Substitutions in a minibinder against holo-[acyl-carrier-protein] synthase

The binder covered a surface of holo-[acyl-carrier-protein] synthase made up of two strands, the helix between them and a long, mostly looped C-terminal tail. The target sequence came from the Terrabacteria group, and the 94-residue binder faced it mainly with three strands. All structures and binding changes described here were computational predictions, not observations.

Target sequence: MIVGVGIDVVDIGRFAETLERTPALAERVFTPDERKRSIPSQAARFAAKEALAKALGAPVGLQWHDAEVVRDDAGRPWFSVRGTVERRCAVLGVVKVHLSLSHDAGVASAMVVLEGDGTGIDPMGHRPGAATGLRETRPPDDERSVEGTTR

Starting binder sequence: SRRLRRLRLLVGEPDERGRVYLILSLQLPGGDLRHLIIARDIKESDAEAIRRRLVRAFRESPERFREAVEELKREGRLIVNERVREAIREFFAQ

Backbone model:
Amino acid sequence: MIVGVGIDVVDIGRFAETLERTPALAERVFTPDERKRSIPSQAARFAAKEALAKALGAPVGLQWHDAEVVRDDAGRPWFSVRGTVERRCAVLGVVKVHLSLSHDAGVASAMVVLEGDGTGIDPMGHRPGAATGLRETRPPDDERSVEGTTR
Amino acid sequence: SRRLRRLRLLVGEPDERGRVYLILSLQLPGGDLRHLIIARDIKESDAEAIRRRLVRAFRESPERFREAVEELKREGRLIVNERVREAIREFFAQ
Repeated sequence: MIVGVGIDVVDIGRFAETLERTPALAERVFTPDERKRSIPSQAARFAAKEALAKALGAPVGLQWHDAEVVRDDAGRPWFSVRGTVERRCAVLGVVKVHLSLSHDAGVASAMVVLEGDGTGIDPMGHRPGAATGLRETRPPDDERSVEGTTR
Repeated sequence: SRRLRRLRLLVGEPDERGRVYLILSLQLPGGDLRHLIIARDIKESDAEAIRRRLVRAFRESPERFREAVEELKREGRLIVNERVREAIREFFAQ
């Protein structure tokens, strides 16, 4: 079932001017890998993160770096999620984050569709949309969570 | 290009009795996500012990991880239903 949708549109030229005026914005919004991309790509990724936040119901406390746009072998974009975004997805029962990016005529756009299975996790019996009460039990280092990379 | 799979063990917020649940959180390429409750109503210290045991097993091998999951099920410490097994199988498939 669809549990959320979001769309966002970014003027690439105005986005570029904003980055010039506020250089720290790129560091706040984009992961180091994302900051290596062209300005049109960054504009599209900004639109993607905004669309994702809207689809997730714009909860308080979502972190920009907890969603990263990556590409598969066919070049299709998808979101790698962690932290606040990962936890919000668990609460909503999201099983697939669909992402589409486009840019043309000086405009970047993104659409996000969240597919869910109806098995959202209620961390404390809270009503849907009330809280995202999941947390990691330990701050850093690798004992708390692990990532597996296949060849 | 690199294919990224991510396995995490998340702990819910403690209730008024200090009890938590443990979630197996899996990310597969292409935006596929799985979130499965694998323990409920347990002490936070027990959730942490289970998490450490599973993380250690995962770092050793996929086979050791699957064995640890089934061992913990037999001990009555994890919920391991067909959905959990399918998700784990999917995560480790090539």

Each candidate was made from the best design so far and compared with it. Substitutions were all in the binder and were carried forward only where stated.

1. Ile37Pro replaced a third-strand residue that lay against target Ile121. Predicted binding was essentially unchanged. Proline kept the contact, which suggested that either nonpolar side chain could serve there.

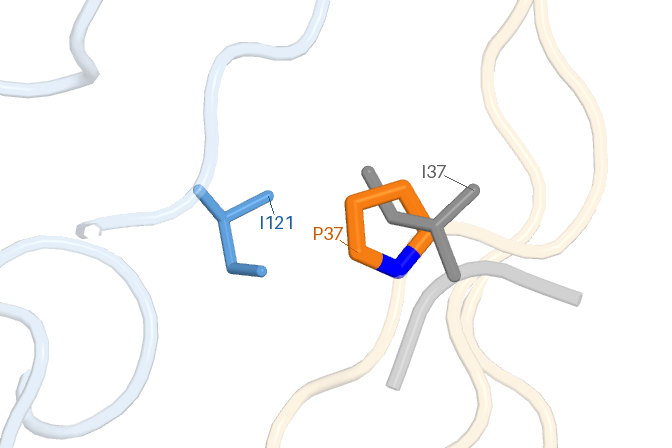
Ile37Pro beside target Ile121, with the old side chain gray, the new one orange and target residues blue. Only one of the repeated predictions is pictured each time, with dashes for its possible hydrogen bonds; the discussion ignores those that don't recur across predictions.

2. Gly31Ile and His35Val were combined in the third strand, where the glycine had paired its backbone with target Val97 and the histidine had touched Cys89 and Ala90 on the target helix. The candidate underperformed in silico. Ile31 kept the pairing and rested against target Val97 and His98, while Val35 met target Glu86 and Ala90. Binder Gly30 and Arg34 lost their hydrogen bonds to the target, but this comparison could not assign the decline to either substitution.

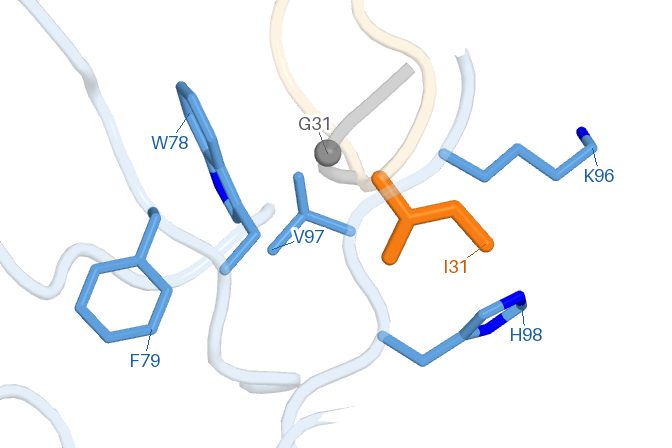
Gly31Ile with target Trp78, Lys96, Val97 and His98.

3. Arg34Ala shortened a third-strand side chain that hydrogen-bonded to the backbone of target Val95. By the model, the candidate was far less likely to bind. It could not be placed reliably on the target, possibly because the arginine had helped hold the paired strands in register.

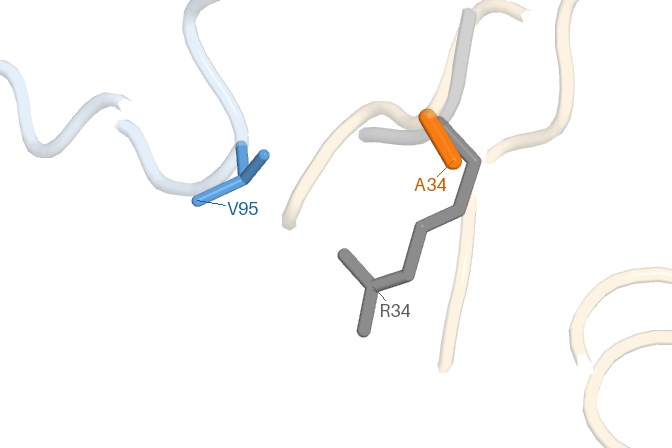
Arg34Ala, laid onto the earlier design's pose, with target Val95.

4. Glu48Asp shortened an acidic residue in the first helix that had no steady contact with the target. The modelled interaction stayed about the same. Aspartate also found no partner, and added contacts elsewhere, including binder Tyr21 with target Asp122 and Met124, brought no evident benefit.

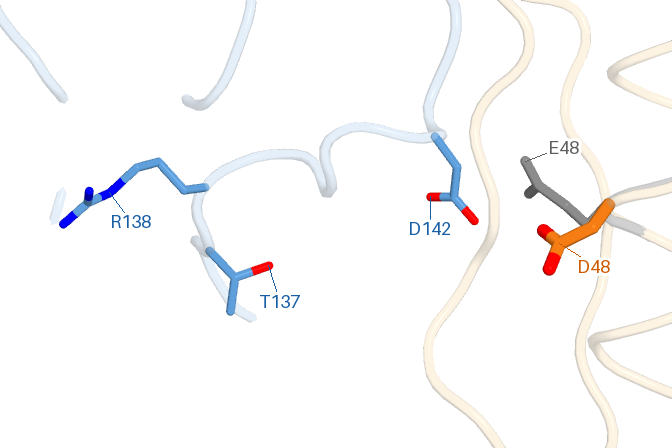
Glu48Asp with target Thr137, Arg138 and Asp142.

5. Arg51Lys altered a first-helix residue that hydrogen-bonded to the backbone of target Glu143 and leaned on target Arg144. The candidate performed comparably in silico. Lysine kept only the second contact, so the hydrogen bond appeared dispensable.

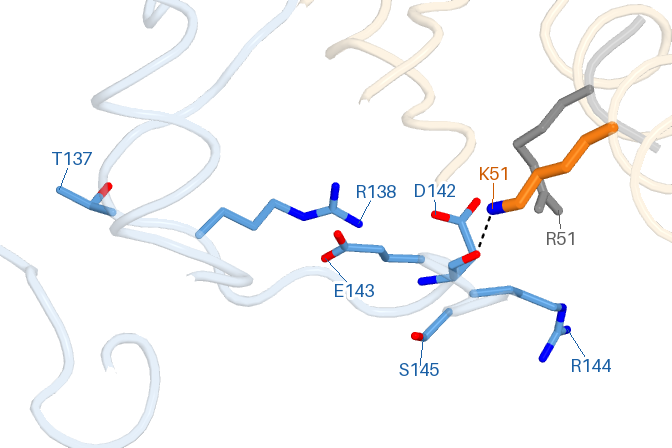
Arg51Lys near target Glu143, Arg144 and Ser145.

6. Ser1Asp changed the N-terminal residue, which hydrogen-bonded to target Asp73, and Asp32Thr changed a third-strand residue that formed a salt bridge with target Lys96. Together they left predicted binding much as it was. Both interactions disappeared, with Asp1 only grazing target Gly148 and Thr32 brushing target Val95 and Lys96. A new salt bridge between binder Arg3 and target Asp33 may have compensated.

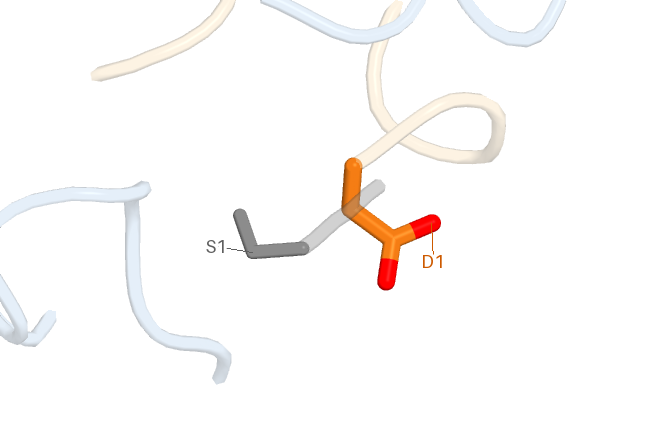
Ser1Asp, with the old binder laid onto the new pose and no target residue near enough to draw.

7. His35Val was next made alone, replacing the ring that lay against target Cys89 and Ala90. The candidate was predicted to bind more weakly. Valine reached only target Ala90, and binder Ile23 lost contact with target Ile121. A short, branched side chain probably covered the helix less well, which could also account for candidate 2.

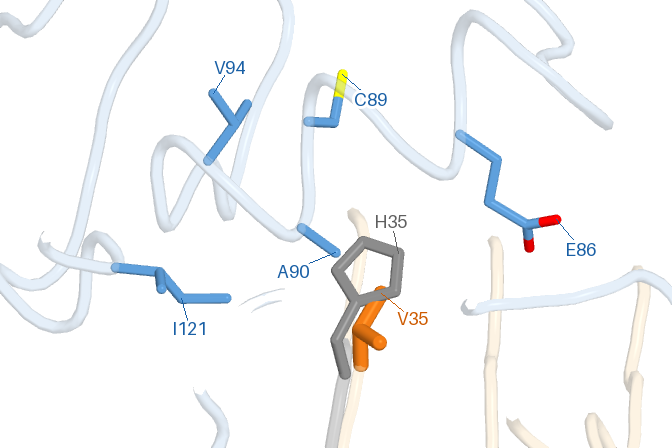
His35Val with target Glu86, Cys89, Ala90 and Ile121.

8. Gln27Glu placed an acid in the second strand, where glutamine had touched target Trp78 and hydrogen-bonded to target Ser80 and the backbone of target Val81. The substitution was predicted to weaken binding greatly, and no dependable arrangement of the complex emerged. Glutamate has nearly the same shape but lacks the amide's hydrogen-bond donor, so it may have left an unsatisfied charge against the target backbone.

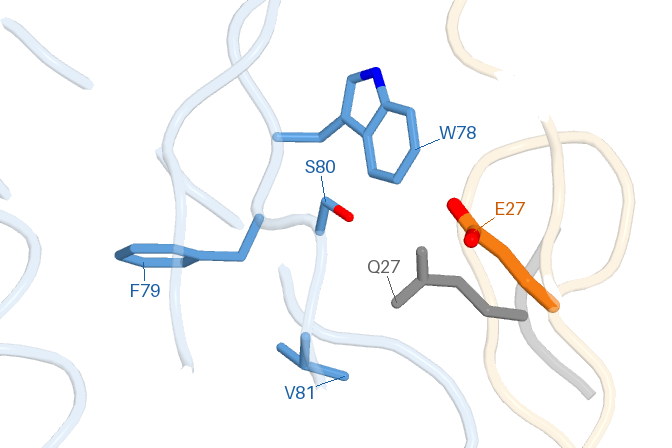
Gln27Glu, laid onto the earlier design's pose, with target Trp78, Ser80 and Val81.

9. Glu44Gln neutralized a first-helix residue that formed a salt bridge with target Arg135. By the model, binding was about as likely as before. Glutamine made only glancing contact with the arginine, the binder shifted, and its Leu4 reached target Trp78. The salt bridge therefore seemed replaceable.

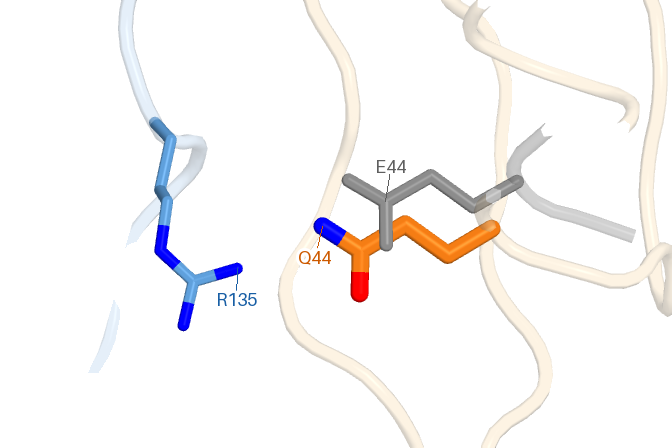
Glu44Gln with target Arg135.

10. Leu9Phe enlarged a first-strand residue that had only skimmed target Arg144. The candidate outperformed the starting design in silico and became the best design so far. Phe9 formed a backbone-to-backbone hydrogen bond with target Thr137. Because the ring itself could not make that bond, it probably acted indirectly, by settling the target's tail alongside the strand.

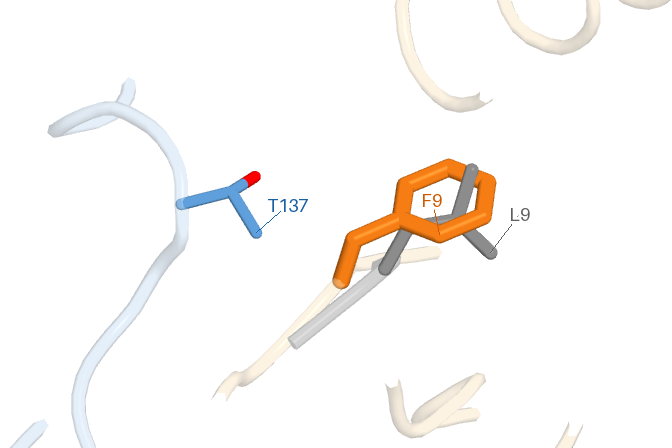
Leu9Phe with target Thr137.

11. His35Phe was combined with Asn81Asp. The histidine now touched only target Ala90, and the asparagine sat in a loop with no lasting target contact. The modelled interaction became stronger, and both substitutions were carried forward. Phe35 spread across target Glu86, Cys89 and Ala90, and binder Leu33 gained contact with target Val94, while Asp81 found no partner. Broader coverage of the helix was a plausible cause, although the two effects were not separated.

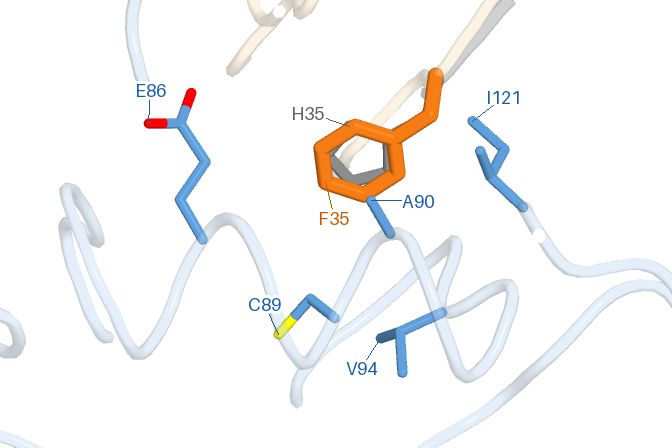
His35Phe with target Glu86, Cys89, Ala90 and Val94.

12. Glu48Asp was repeated in this new background, where the glutamate lay just within reach of target Thr137 and Arg138. Predicted binding hardly moved. Aspartate kept only a faint contact with the threonine, consistent with a position at the margin of the interface.

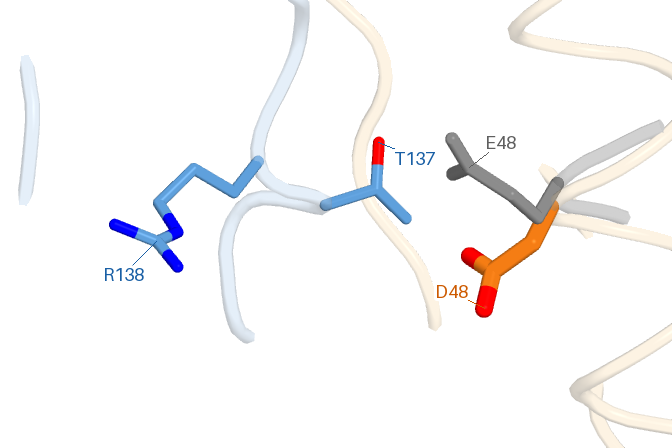
Glu48Asp with target Thr137 and Arg138.

13. Ser25Val replaced a second-strand residue that hydrogen-bonded to target Glu86. The candidate underperformed by a wide margin in silico, and its position on the target was uncertain. Valine has no hydroxyl, so it probably both deprived the carboxylate of a partner and crowded it with nonpolar bulk.

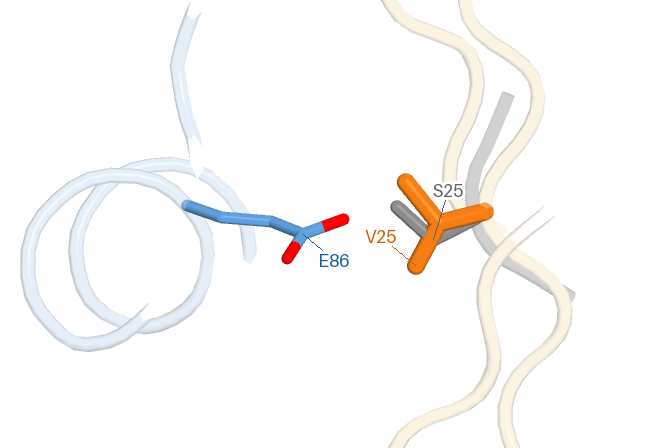
Ser25Val, laid onto the earlier design's pose, with target Glu86.

14. Phe35Ile exchanged the ring covering target Glu86, Cys89 and Ala90 for a branched aliphatic side chain. The candidate was predicted to bind much more weakly. Isoleucine retained target Cys89 and Ala90 but not Glu86, and binder Leu33 parted from target Val94. Hydrophobicity alone appeared insufficient without the breadth of a flat ring.

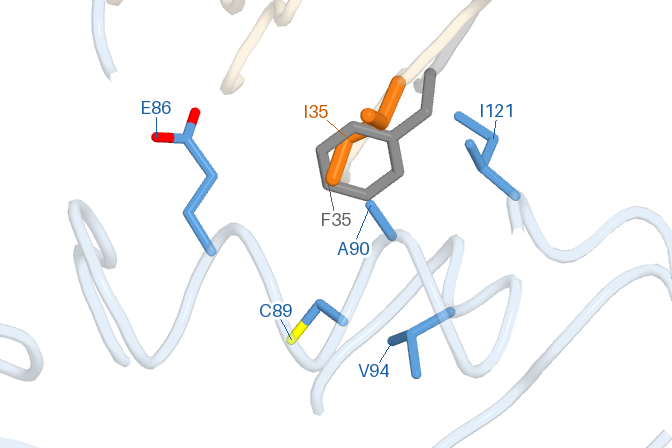
Phe35Ile with target Glu86, Cys89, Ala90 and Val94.

15. Phe35Ala reduced the same helix-covering side chain to a methyl group. The modelled interaction became far weaker. Alanine touched only target Ala90, and the backbone bond between binder Phe9 and target Thr137 was lost. Since this candidate and the preceding one both retained binder Asp81, they indicated that Phe35 mattered in its own right.

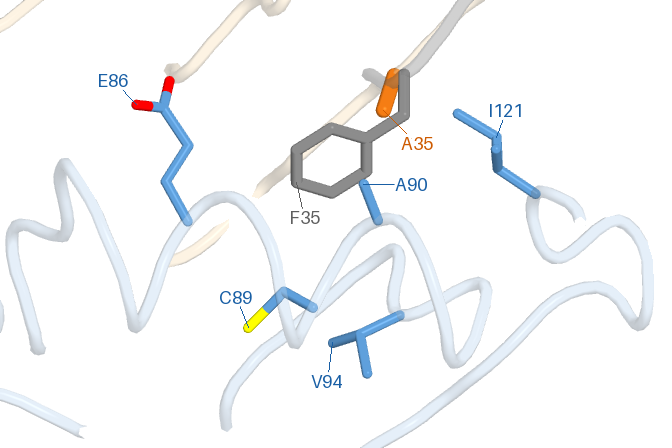
Phe35Ala with target Glu86, Cys89, Ala90 and Val94.

16. Leu10Phe enlarged a first-strand residue that touched Glu86 on the target helix and Glu136 on its tail. The model judged the candidate less likely to bind. The ring kept both contacts and added target Arg87 and Arg135. However, binder Arg8 lost its salt bridge to target Glu136, and binder Glu13 and Leu33 lost contacts with target Gly133 and Val94, respectively. The extra bulk may have displaced its neighbors.

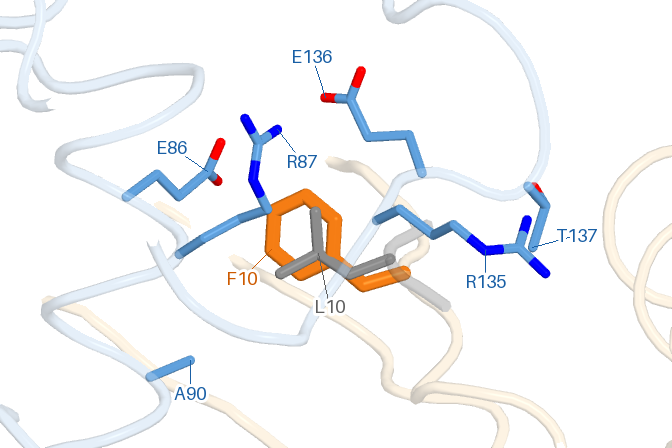
Leu10Phe with target Glu86, Arg87, Arg135 and Glu136.

17. Gly30Ser changed a loop residue whose backbone hydrogen-bonded to target Lys96, and Arg51Asp reversed the charge of a helix residue then resting on target Thr137 and Pro140. The pair was predicted to have little effect on binding. Ser30 made no steady contact, while Asp51 hydrogen-bonded to target Thr137. Binder Gln27 lost its hold on target Ser80, but binder Arg6 gained a salt bridge to target Glu86, so gains and losses may have balanced.

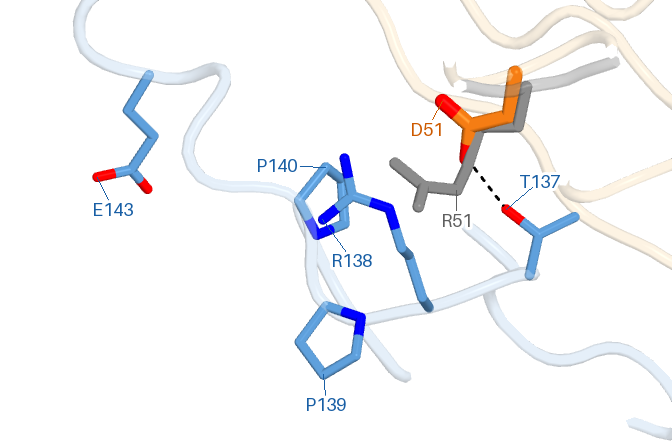
Arg51Asp with target Thr137, Arg138, Pro140 and Glu143.

18. Asp32Ile put a nonpolar side chain at the third-strand position that formed a salt bridge with target Lys96. The candidate was predicted to bind more tightly, and the substitution was kept. Isoleucine lay against the same lysine, although binder Glu13, Gln27 and Gly30 lost hydrogen bonds to target Gly133, Ser80 and Lys96, respectively. Nonpolar contact with the lysine's aliphatic stem was a likely explanation. Threonine, which also suits strands but is less hydrophobic, had brought no gain alongside Ser1Asp.

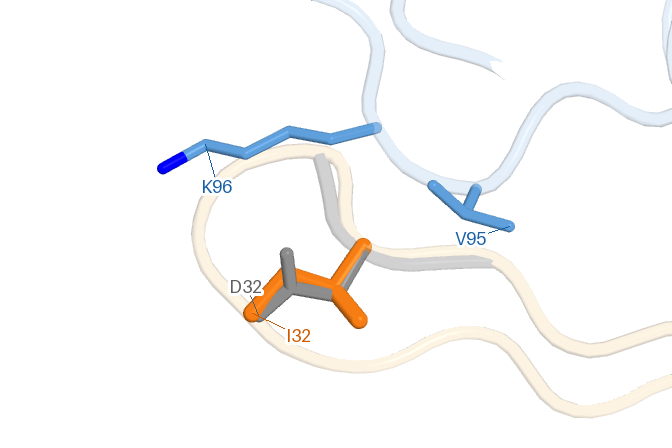
Asp32Ile with target Val95 and Lys96.

Candidate 18 was the best design overall, carrying Leu9Phe, Asp32Ile, His35Phe and Asn81Asp. It far outperformed the starting design in silico, and its interface was predicted with confidence.

Final binder sequence: SRRLRRLRFLVGEPDERGRVYLILSLQLPGGILRFLIIARDIKESDAEAIRRRLVRAFRESPERFREAVEELKREGRLIVDERVREAIREFFAQ

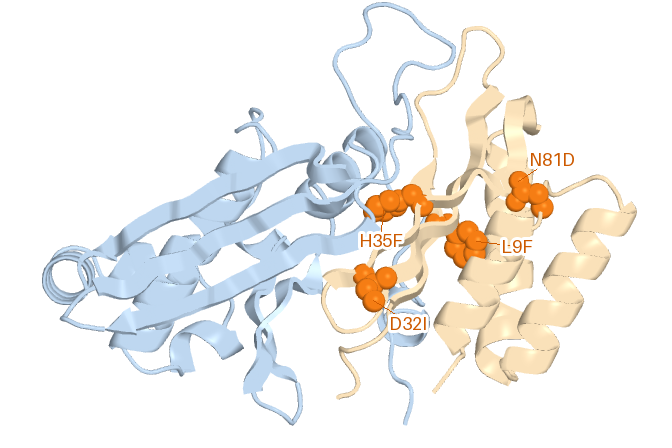
The final complex, with the target pale blue, the binder pale orange and side chains that differ from the start as orange spheres.

The predictions favored a binder that paired backbones with the target on both sides of its sheet: binder positions 31 and 33 with target Val97 and Val95, and binder positions 5, 7, 9 and 11 with the target's tail. Within that frame, they favored a broad aromatic ring at binder position 35 over the target helix, isoleucine at 32 against target Lys96, and phenylalanine at 9. They also favored retaining three polar binder residues: the small hydroxyl of Ser25 for target Glu86, the amide of Gln27 for the backbone of target Val81, and the long hydrogen-bond donor Arg34 for the backbone of target Val95.

The binder choices to avoid, by the model, were small or branched aliphatic side chains at 35, valine at 25, glutamate at 27, alanine at 34 and phenylalanine in place of Leu10. Binder positions 37, 44, 48 and 51 tolerated the substitutions tried but gained nothing from them.